# Nanobody substitutions against a death-on-curing family toxin

The target was a type II toxin-antitoxin system death-on-curing family toxin from Bacillaceae.

Target sequence: MKFEYLTYEDIIDIHDLALERYGGLQGHDKGCIEAKVAMPQEGFGDFEYYPRLFQKAAVYMYFITINHCFKDGNKRSGYLAASTFLNLNGYRIIVGNEELFNKCIEIADKKSRPILEDVEMWLEKYSEIYDYENDLDV

Starting nanobody, numbered sequentially along the chain: QVQLQESGGGLVQPGGSLRLSCIASGRTRLIRGIGWFRQVPGKERTFVSGILWKDDTTYYVNSVKGRFTISRDRAKNTVYLQMNSLKPEDTAVYYCAALLIVLYHEYWGQGTQVTVSS

Predicted starting complex, target first:
Amino acid sequence: MKFEYLTYEDIIDIHDLALERYGGLQGHDKGCIEAKVAMPQEGFGDFEYYPRLFQKAAVYMYFITINHCFKDGNKRSGYLAASTFLNLNGYRIIVGNEELFNKCIEIADKKSRPILEDVEMWLEKYSEIYDYENDLDV
Amino acid sequence: QVQLQESGGGLVQPGGSLRLSCIASGRTRLIRGIGWFRQVPGKERTFVSGILWKDDTTYYVNSVKGRFTISRDRAKNTVYLQMNSLKPEDTAVYYCAALLIVLYHEYWGQGTQVTVSS
């Protein structure tokens, strides 16, 4: 399967917009972000560790949220990266940004942290095929 | 992050033509689409035409369909609105706007005046 992935520059742009909207301090570890960019495509030979679309979206959301590559805005960047990746691949998330943020709060809490498969299932449940006509209605 | 610069407005007689340009600069990879809107003093801005960034699918409000054509030069990151068979009702300030994938964030140009008058 051939998917469109986020670049390092995409993740940085997403984070910049998150800070513009919600506030917070700039700063990140470049190598940490580069590792997150690579993670959804990791594997051995032709074998992918994360072969499914919603599994890859969950990888972005989960690991950007918990690995603290940014000084601020890790939770926001996590769900926005997942949402953007799904949009690039023909899906959109149908719950709002605050519900997504609350899911990232759950992911960040070691006591209640879901497993990656739970996040994948949650994203798939609350996503639909992207309808461009609705985005042009102001 | 995205800057839009319109040009091409002016004064024209009914039945005439104008071509508006909207140059997009900055971080344009995550643009979902670019649209033209118009505003008459004392009224809200209204949609005129739009083009999706991914596949160049185009949309038009009914009152301009067949008269206006939106197009794009990918090398120049420029969107054009060719306006033919202009009517006095088309008189407005025309704005281009970019809608981003992320947060449905919007960037707007400064506007360009189009006046259609006898």
């Amino acid at each position: 399967m051939k998917f469109e992935y986020l670049t390092y520059e995409d993740i940085i742009d997403i984070h910049d917009l998150a800070l513009e909207r919600y506030g917070g301090l700039q700063g990140h570890d470049k190598g940490c972000i580069e590792a997150k960019v690579a993670m959804p495509q990791e594997g051995f030979g032709d074998f992918e560790y994360y072969p499914r679309l919603f599994q890859k979206a969950a990888v972005y959301m989960y690991f950007i949220t918990i690995n603290h590559c940014f000084k601020d805005g890790n939770k926001r960047s996590g769900y926005l990266a997942a949402s953007t990746f799904l949009n690039l691949n023909g899906y959109r998330i149908i719950v709002g940004n605050e519900e997504l943020f609350n899911k990232c709060i759950e992911i960040a809490d070691k006591k209640s942290r879901p497993i990656l498969e739970d996040v994948e299932m949650w994203l798939e449940k609350y996503s639909e095929i992207y309808d461009y006509e609705n985005d042009l209605d102001v | 992050q995205v800057q839009l610069q319109e040009s091409g407005g002016g004064l024209v007689q009914p039945g005439g033509s104008l071509r508006l340009s909207c140059i997009a600069s900055g971080r344009t990879r995550l643009i979902r689409g670019i649209g033209w809107f118009r505003q008459v003093p004392g009224k809200e801005r209204t949609f005129v035409s739009g083009i999706l960034w991914k596949d160049d699918t185009t949309y038009y409000v009914n009152s301009v369909k067949g008269r206006f054509t939106i197009s794009r030069d990918r090398a120049k990151n420029t969107v054009y609105l060719q306006m033919n068979s202009l009517k006095p009702e088309d008189t407005a300030v025309y704005y281009c706007a970019a809608l981003l994938i992320v947060l449905y964030h919007e960037y707007w140009g400064q506007g360009t005046q189009v006046t259609v008058s006898s």

All structures and outcomes described here were computed, not measured in experiments.

## The CDR loops at the interface

The first mutant changed Y to E at position 59 in the binder's CDR2, which was predicted to be neutral. Y59 had rested against target E133 and L136, whereas the glutamate reached only L136, so the aromatic ring appeared dispensable. Only improvements were carried forward, and the starting design remained the running best.

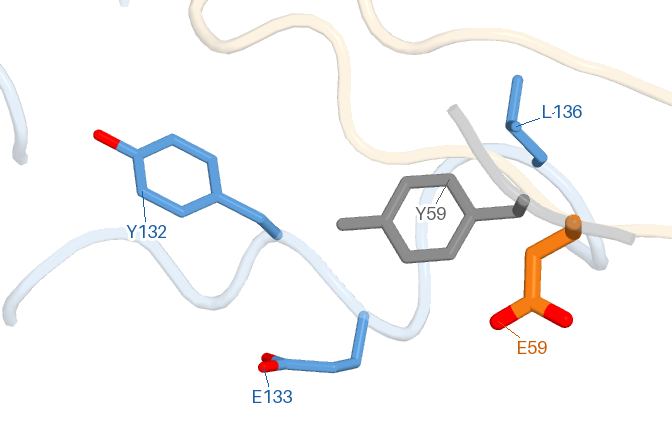
Y to E at position 59 near target Y132, E133 and L136, with the old side chain gray, the new one orange and target residues blue. The close-ups each come from a single predicted structure, whose polar contacts are dashed; a bond that most other predictions lack is treated as absent in the text.

Changing R to H at position 27 and L to V at position 30, both in CDR1, weakened the modelled interaction. R27 had formed salt bridges with target D13 and D16, while L30 only grazed the target. The mutant had no reliable pose. Histidine, shorter and mostly uncharged, would be a poor partner for those acids, but neither substitution was tested alone.

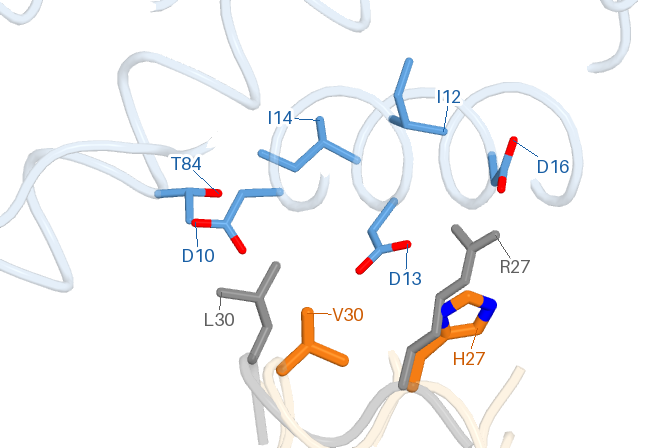
R to H at position 27 and L to V at position 30, overlaid on the earlier pose near target D10, D13, D16 and T84.

In CDR3, I to H at position 101 was predicted to be deleterious. I101 had lain against helical target residues T84 and N87, and the mutant could not be placed with confidence. A flat, polar ring probably fitted this spot less well than a branched aliphatic chain.

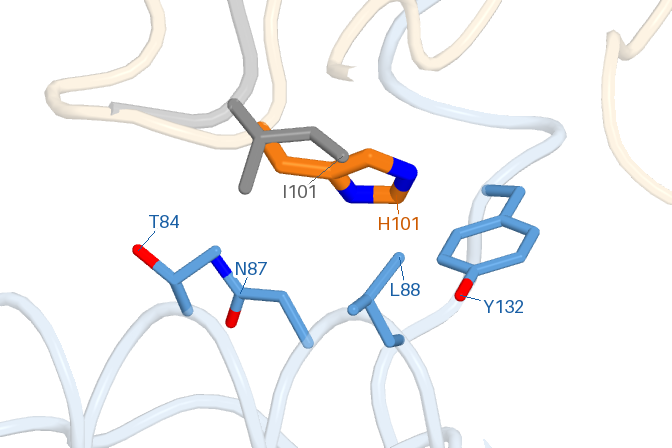
I to H at position 101 near target T84, N87 and Y132.

R to A at position 32 in CDR1 left the modelled interaction about as strong. R32 had hydrogen-bonded to target Y130 and formed a salt bridge with D135. Alanine instead touched target Y132, and binder L99 settled against D135. Attractive polar contacts can contribute little overall, perhaps because they compete with water.

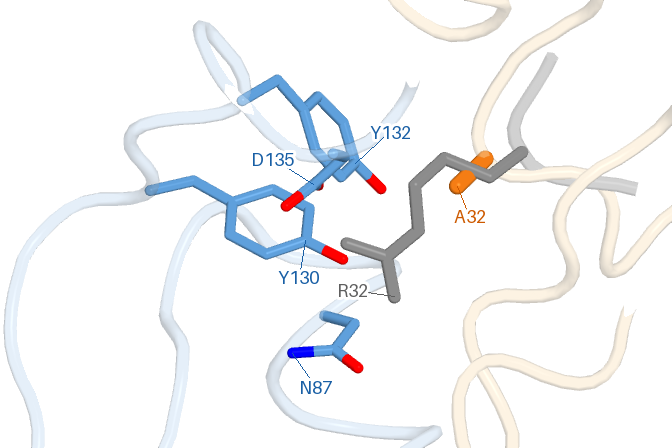
R to A at position 32 near target Y130, Y132 and D135.

## CDR3 and the target's helical face

The modelled interaction got weaker with H to W at position 105 in CDR3. H105 had leaned on target L17, and the mutant gave no dependable pose. The larger indole may have been hard to accommodate there.

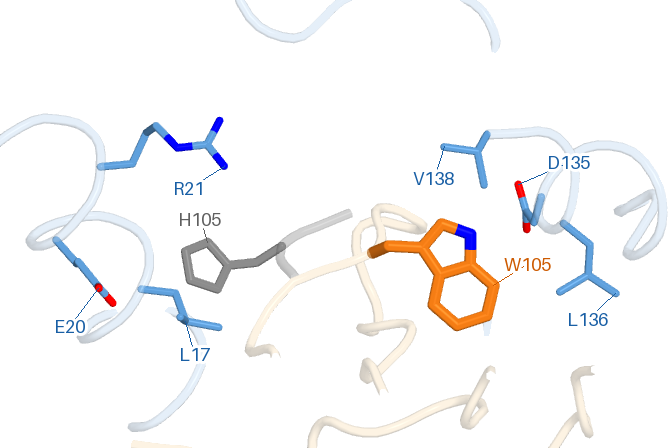
H to W at position 105, overlaid on the earlier pose near target L17, E20 and R21.

The next mutant combined R to H at position 29 in CDR1 with L to I at position 103 in CDR3, and was predicted to be deleterious. R29 had paired with target E4 and D10, and L103 had nestled against target L17, R21 and L80. The mutant's placement was uncertain. Lost charge, altered branching or both could have been responsible.

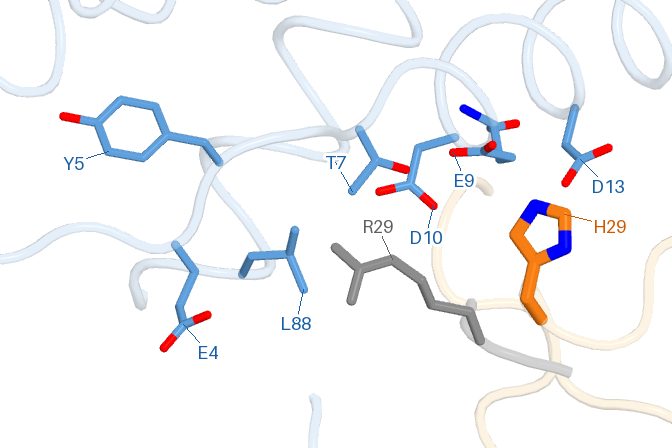
R to H at position 29 near target E4 and D10.

L to I at position 99 in CDR3 strengthened the modelled interaction, and this mutant became the running best. L99 had only brushed target D135, and I99 made no consistent target contact. Elsewhere, binder L30 met target T84, binder K54 met Y132, and binder Y59 hydrogen-bonded to the Y132 backbone. The benefit was therefore probably indirect, perhaps through loop shape.

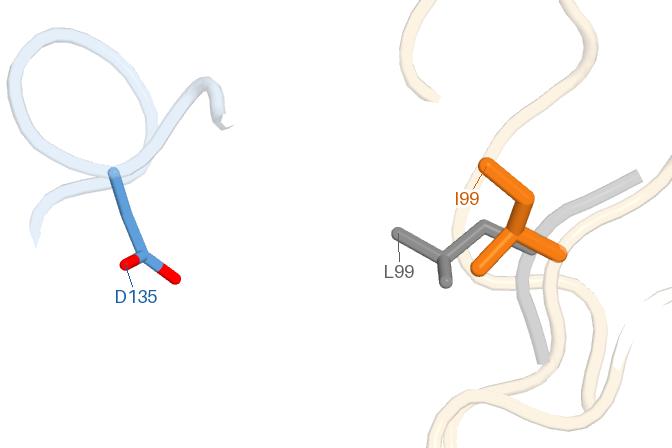
L to I at position 99 near target D135.

With V to T at position 102 in CDR3, the modelled interaction became much weaker. V102 had sat against target L17, and no trustworthy pose emerged for the mutant. Threonine resembles valine in shape but replaces a methyl with a hydroxyl, so the likely cost was burying a polar group on a hydrophobic surface.

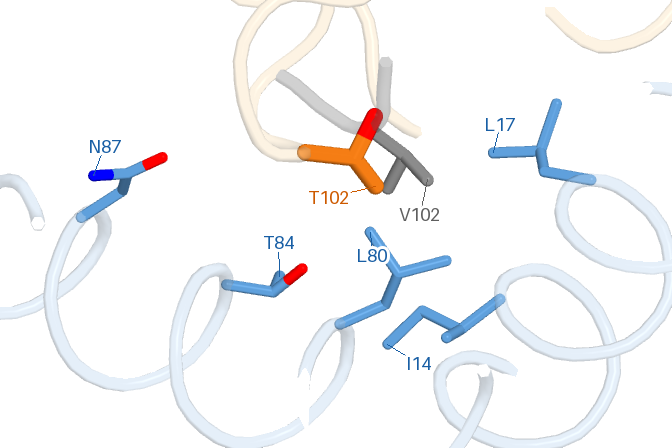
V to T at position 102 near target I14, L17 and L80.

Pairing Y to R at position 104 with H to W at position 105, both in CDR3, was predicted to be strongly deleterious. Y104 had lightly touched target D135, and H105 had contacted target L17. The mutant's pose was unresolved. Tryptophan had already been unfavorable in the starting design, but the arginine's share was not isolated.

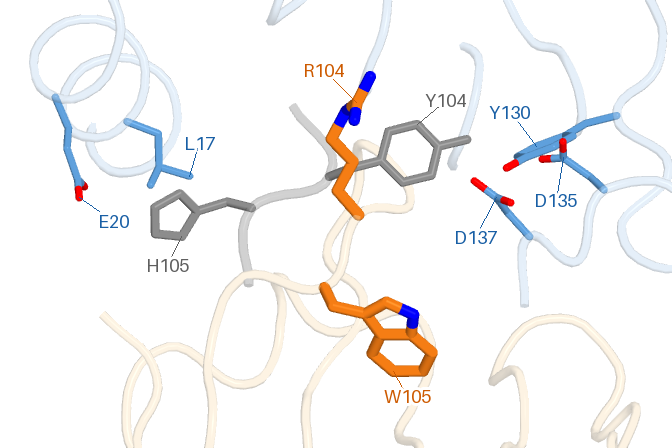
Y to R at position 104 and H to W at position 105, overlaid on the earlier pose near target L17, Y130 and D135.

## CDR1, CDR2 and the target's C-terminal segment

R to K at position 32 weakened the modelled interaction. Lysine kept the hydrogen bond to target Y130, added packing on Y130, Y132 and D135, and formed a salt bridge with D135. However, binder L30 lost its contacts with target D10, T84 and L88. Since alanine had been tolerated at position 32, disturbance of this neighbor seemed likelier than a need for arginine.

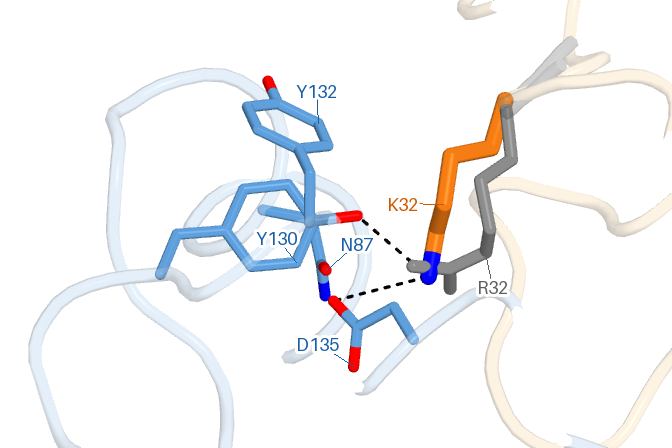
R to K at position 32 near target Y130, Y132 and D135.

L to F at position 30 was predicted to be deleterious. Leucine had fitted against target D10, T84 and L88, and phenylalanine traded L88 for I14. Binder I101 also lost target T84, and binder Y59 lost its bond to the Y132 backbone, suggesting that the ring nudged the interface out of place.

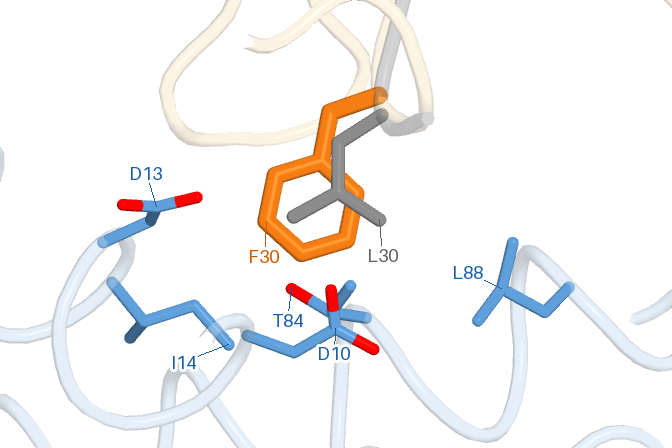
L to F at position 30 near target D10, I14, T84 and L88.

Two CDR2 substitutions, L to G at position 52 and D to T at position 55, were together predicted to be beneficial, giving a new running best. Glycine gave up the leucine's contact with target Y132, which binder R32 now reached. D55 had lacked a stable partner, whereas T55 packed against target E133 and hydrogen-bonded to it through both backbone and side chain. Making room and removing a negative charge beside an acidic segment could each have helped.

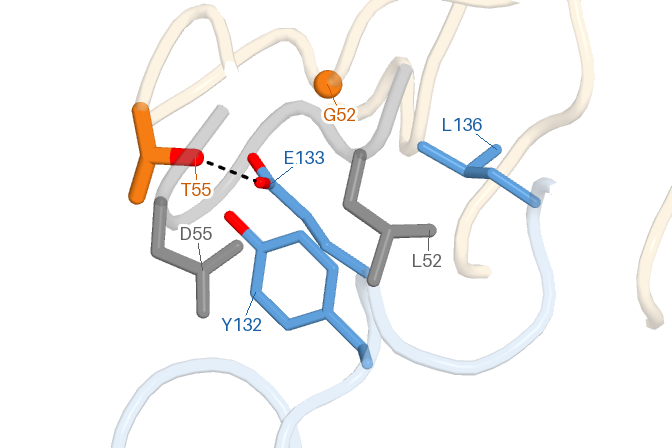
L to G at position 52 and D to T at position 55 near target Y132, E133 and L136.

The modelled interaction weakened sharply when CDR1 received L to P at position 30 and R to G at position 32. L30 had contacted target D10, T84 and L88, while R32 had engaged target Y130, Y132 and L136. No convincing pose remained. Proline restricts the backbone and glycine loosens it, so either might have distorted the loop.

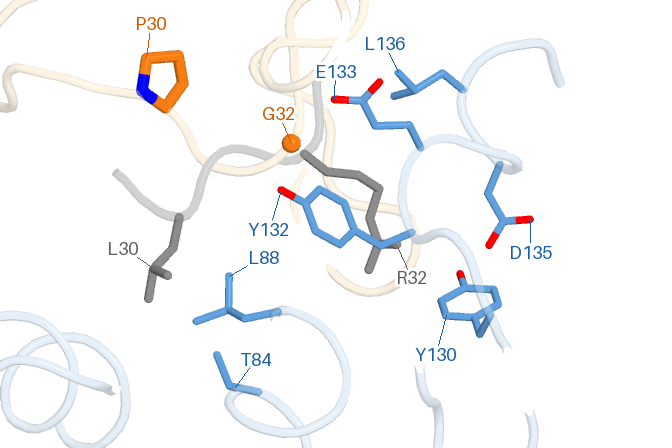
L to P at position 30 and R to G at position 32, overlaid on the earlier pose near target T84, L88, Y130 and Y132.

T to K at position 55 made little predicted difference. Lysine kept the backbone bond and packing with target E133, but exchanged the side-chain hydrogen bond for a salt bridge with target D131. Gains and losses elsewhere may also have balanced out. Threonine stayed in the running best.

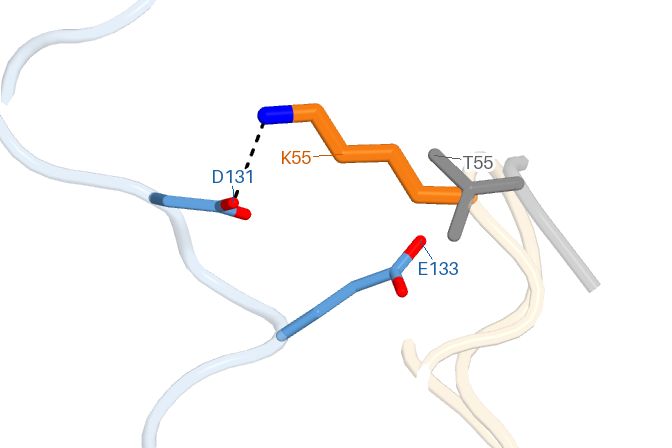
T to K at position 55 near target D131 and E133.

## Contacts with the target's tail and first helix

K to R at position 54 in CDR2, together with L to H at position 100 in CDR3, made the modelled interaction stronger, and both were carried forward. R54 retained the lysine's backbone bond to target E133 and added a salt bridge with D131. L100 had only skimmed target L17, whereas H100 lay against it and hydrogen-bonded to target D13. Each gained an acidic partner, so either could have contributed.

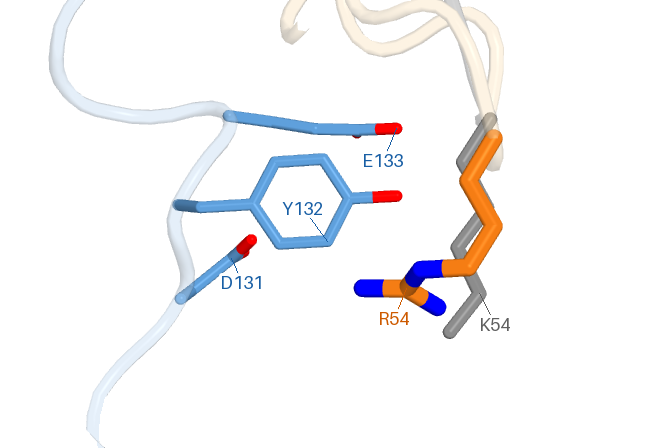
K to R at position 54 near target D131 and E133.

In CDR3, H to Y at position 100 with I to F at position 101 was predicted to be highly deleterious. Y100 preserved the histidine's contacts with target D13 and L17. F101 kept target N87 and Y132 but exchanged T84 for L88 and Y130. Binder R27 lost its salt bridge with target D16, and binder L30 lost target I14. The bulkier pair may have shifted the binder, although the contacts did not fully explain so large an effect.

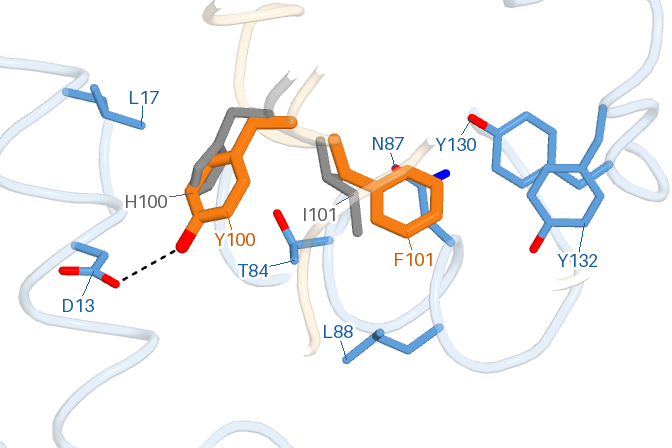
H to Y at position 100 and I to F at position 101 near target D13, L17, T84, N87 and Y130.

## What the target wants from a binder

The best design overall carried G52, R54, T55, I99 and H100. Its interface was confidently modelled, and its predicted interaction was much stronger than the starting design's.

Final sequence: QVQLQESGGGLVQPGGSLRLSCIASGRTRLIRGIGWFRQVPGKERTFVSGIGWRTDTTYYVNSVKGRFTISRDRAKNTVYLQMNSLKPEDTAVYYCAAIHIVLYHEYWGQGTQVTVSS

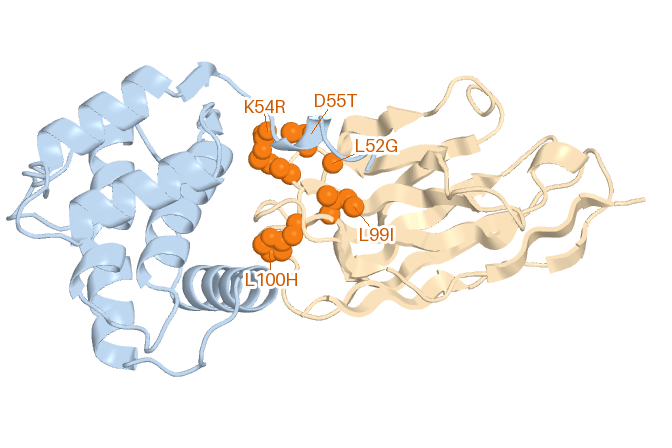
The final complex, with the target pale blue, the binder pale orange and side chains that differ from the start as orange spheres.

On the target's helical face, the predictions favored modestly sized aliphatic binder residues: L30 against I14, T84 and L88, I101 against T84 and N87, and V102 against I14, L17 and L80. Binder L103 and H105 extended this patch, and I99 probably supported it indirectly.

Around that core, the predictions favored positive charges and hydrogen-bond donors facing the target's acids. Binder R27 met D16, R29 met E4 and D10, R54 met D131, and H100 met D13, although none was tested singly. Binder G52 with T55 suited the target's C-terminal segment, with threonine or lysine serving equally at position 55.

The predictions argued against polar replacements at binder positions 101 and 102, larger rings at 30 and 105, lysine at 32, and proline at 30 combined with glycine at 32.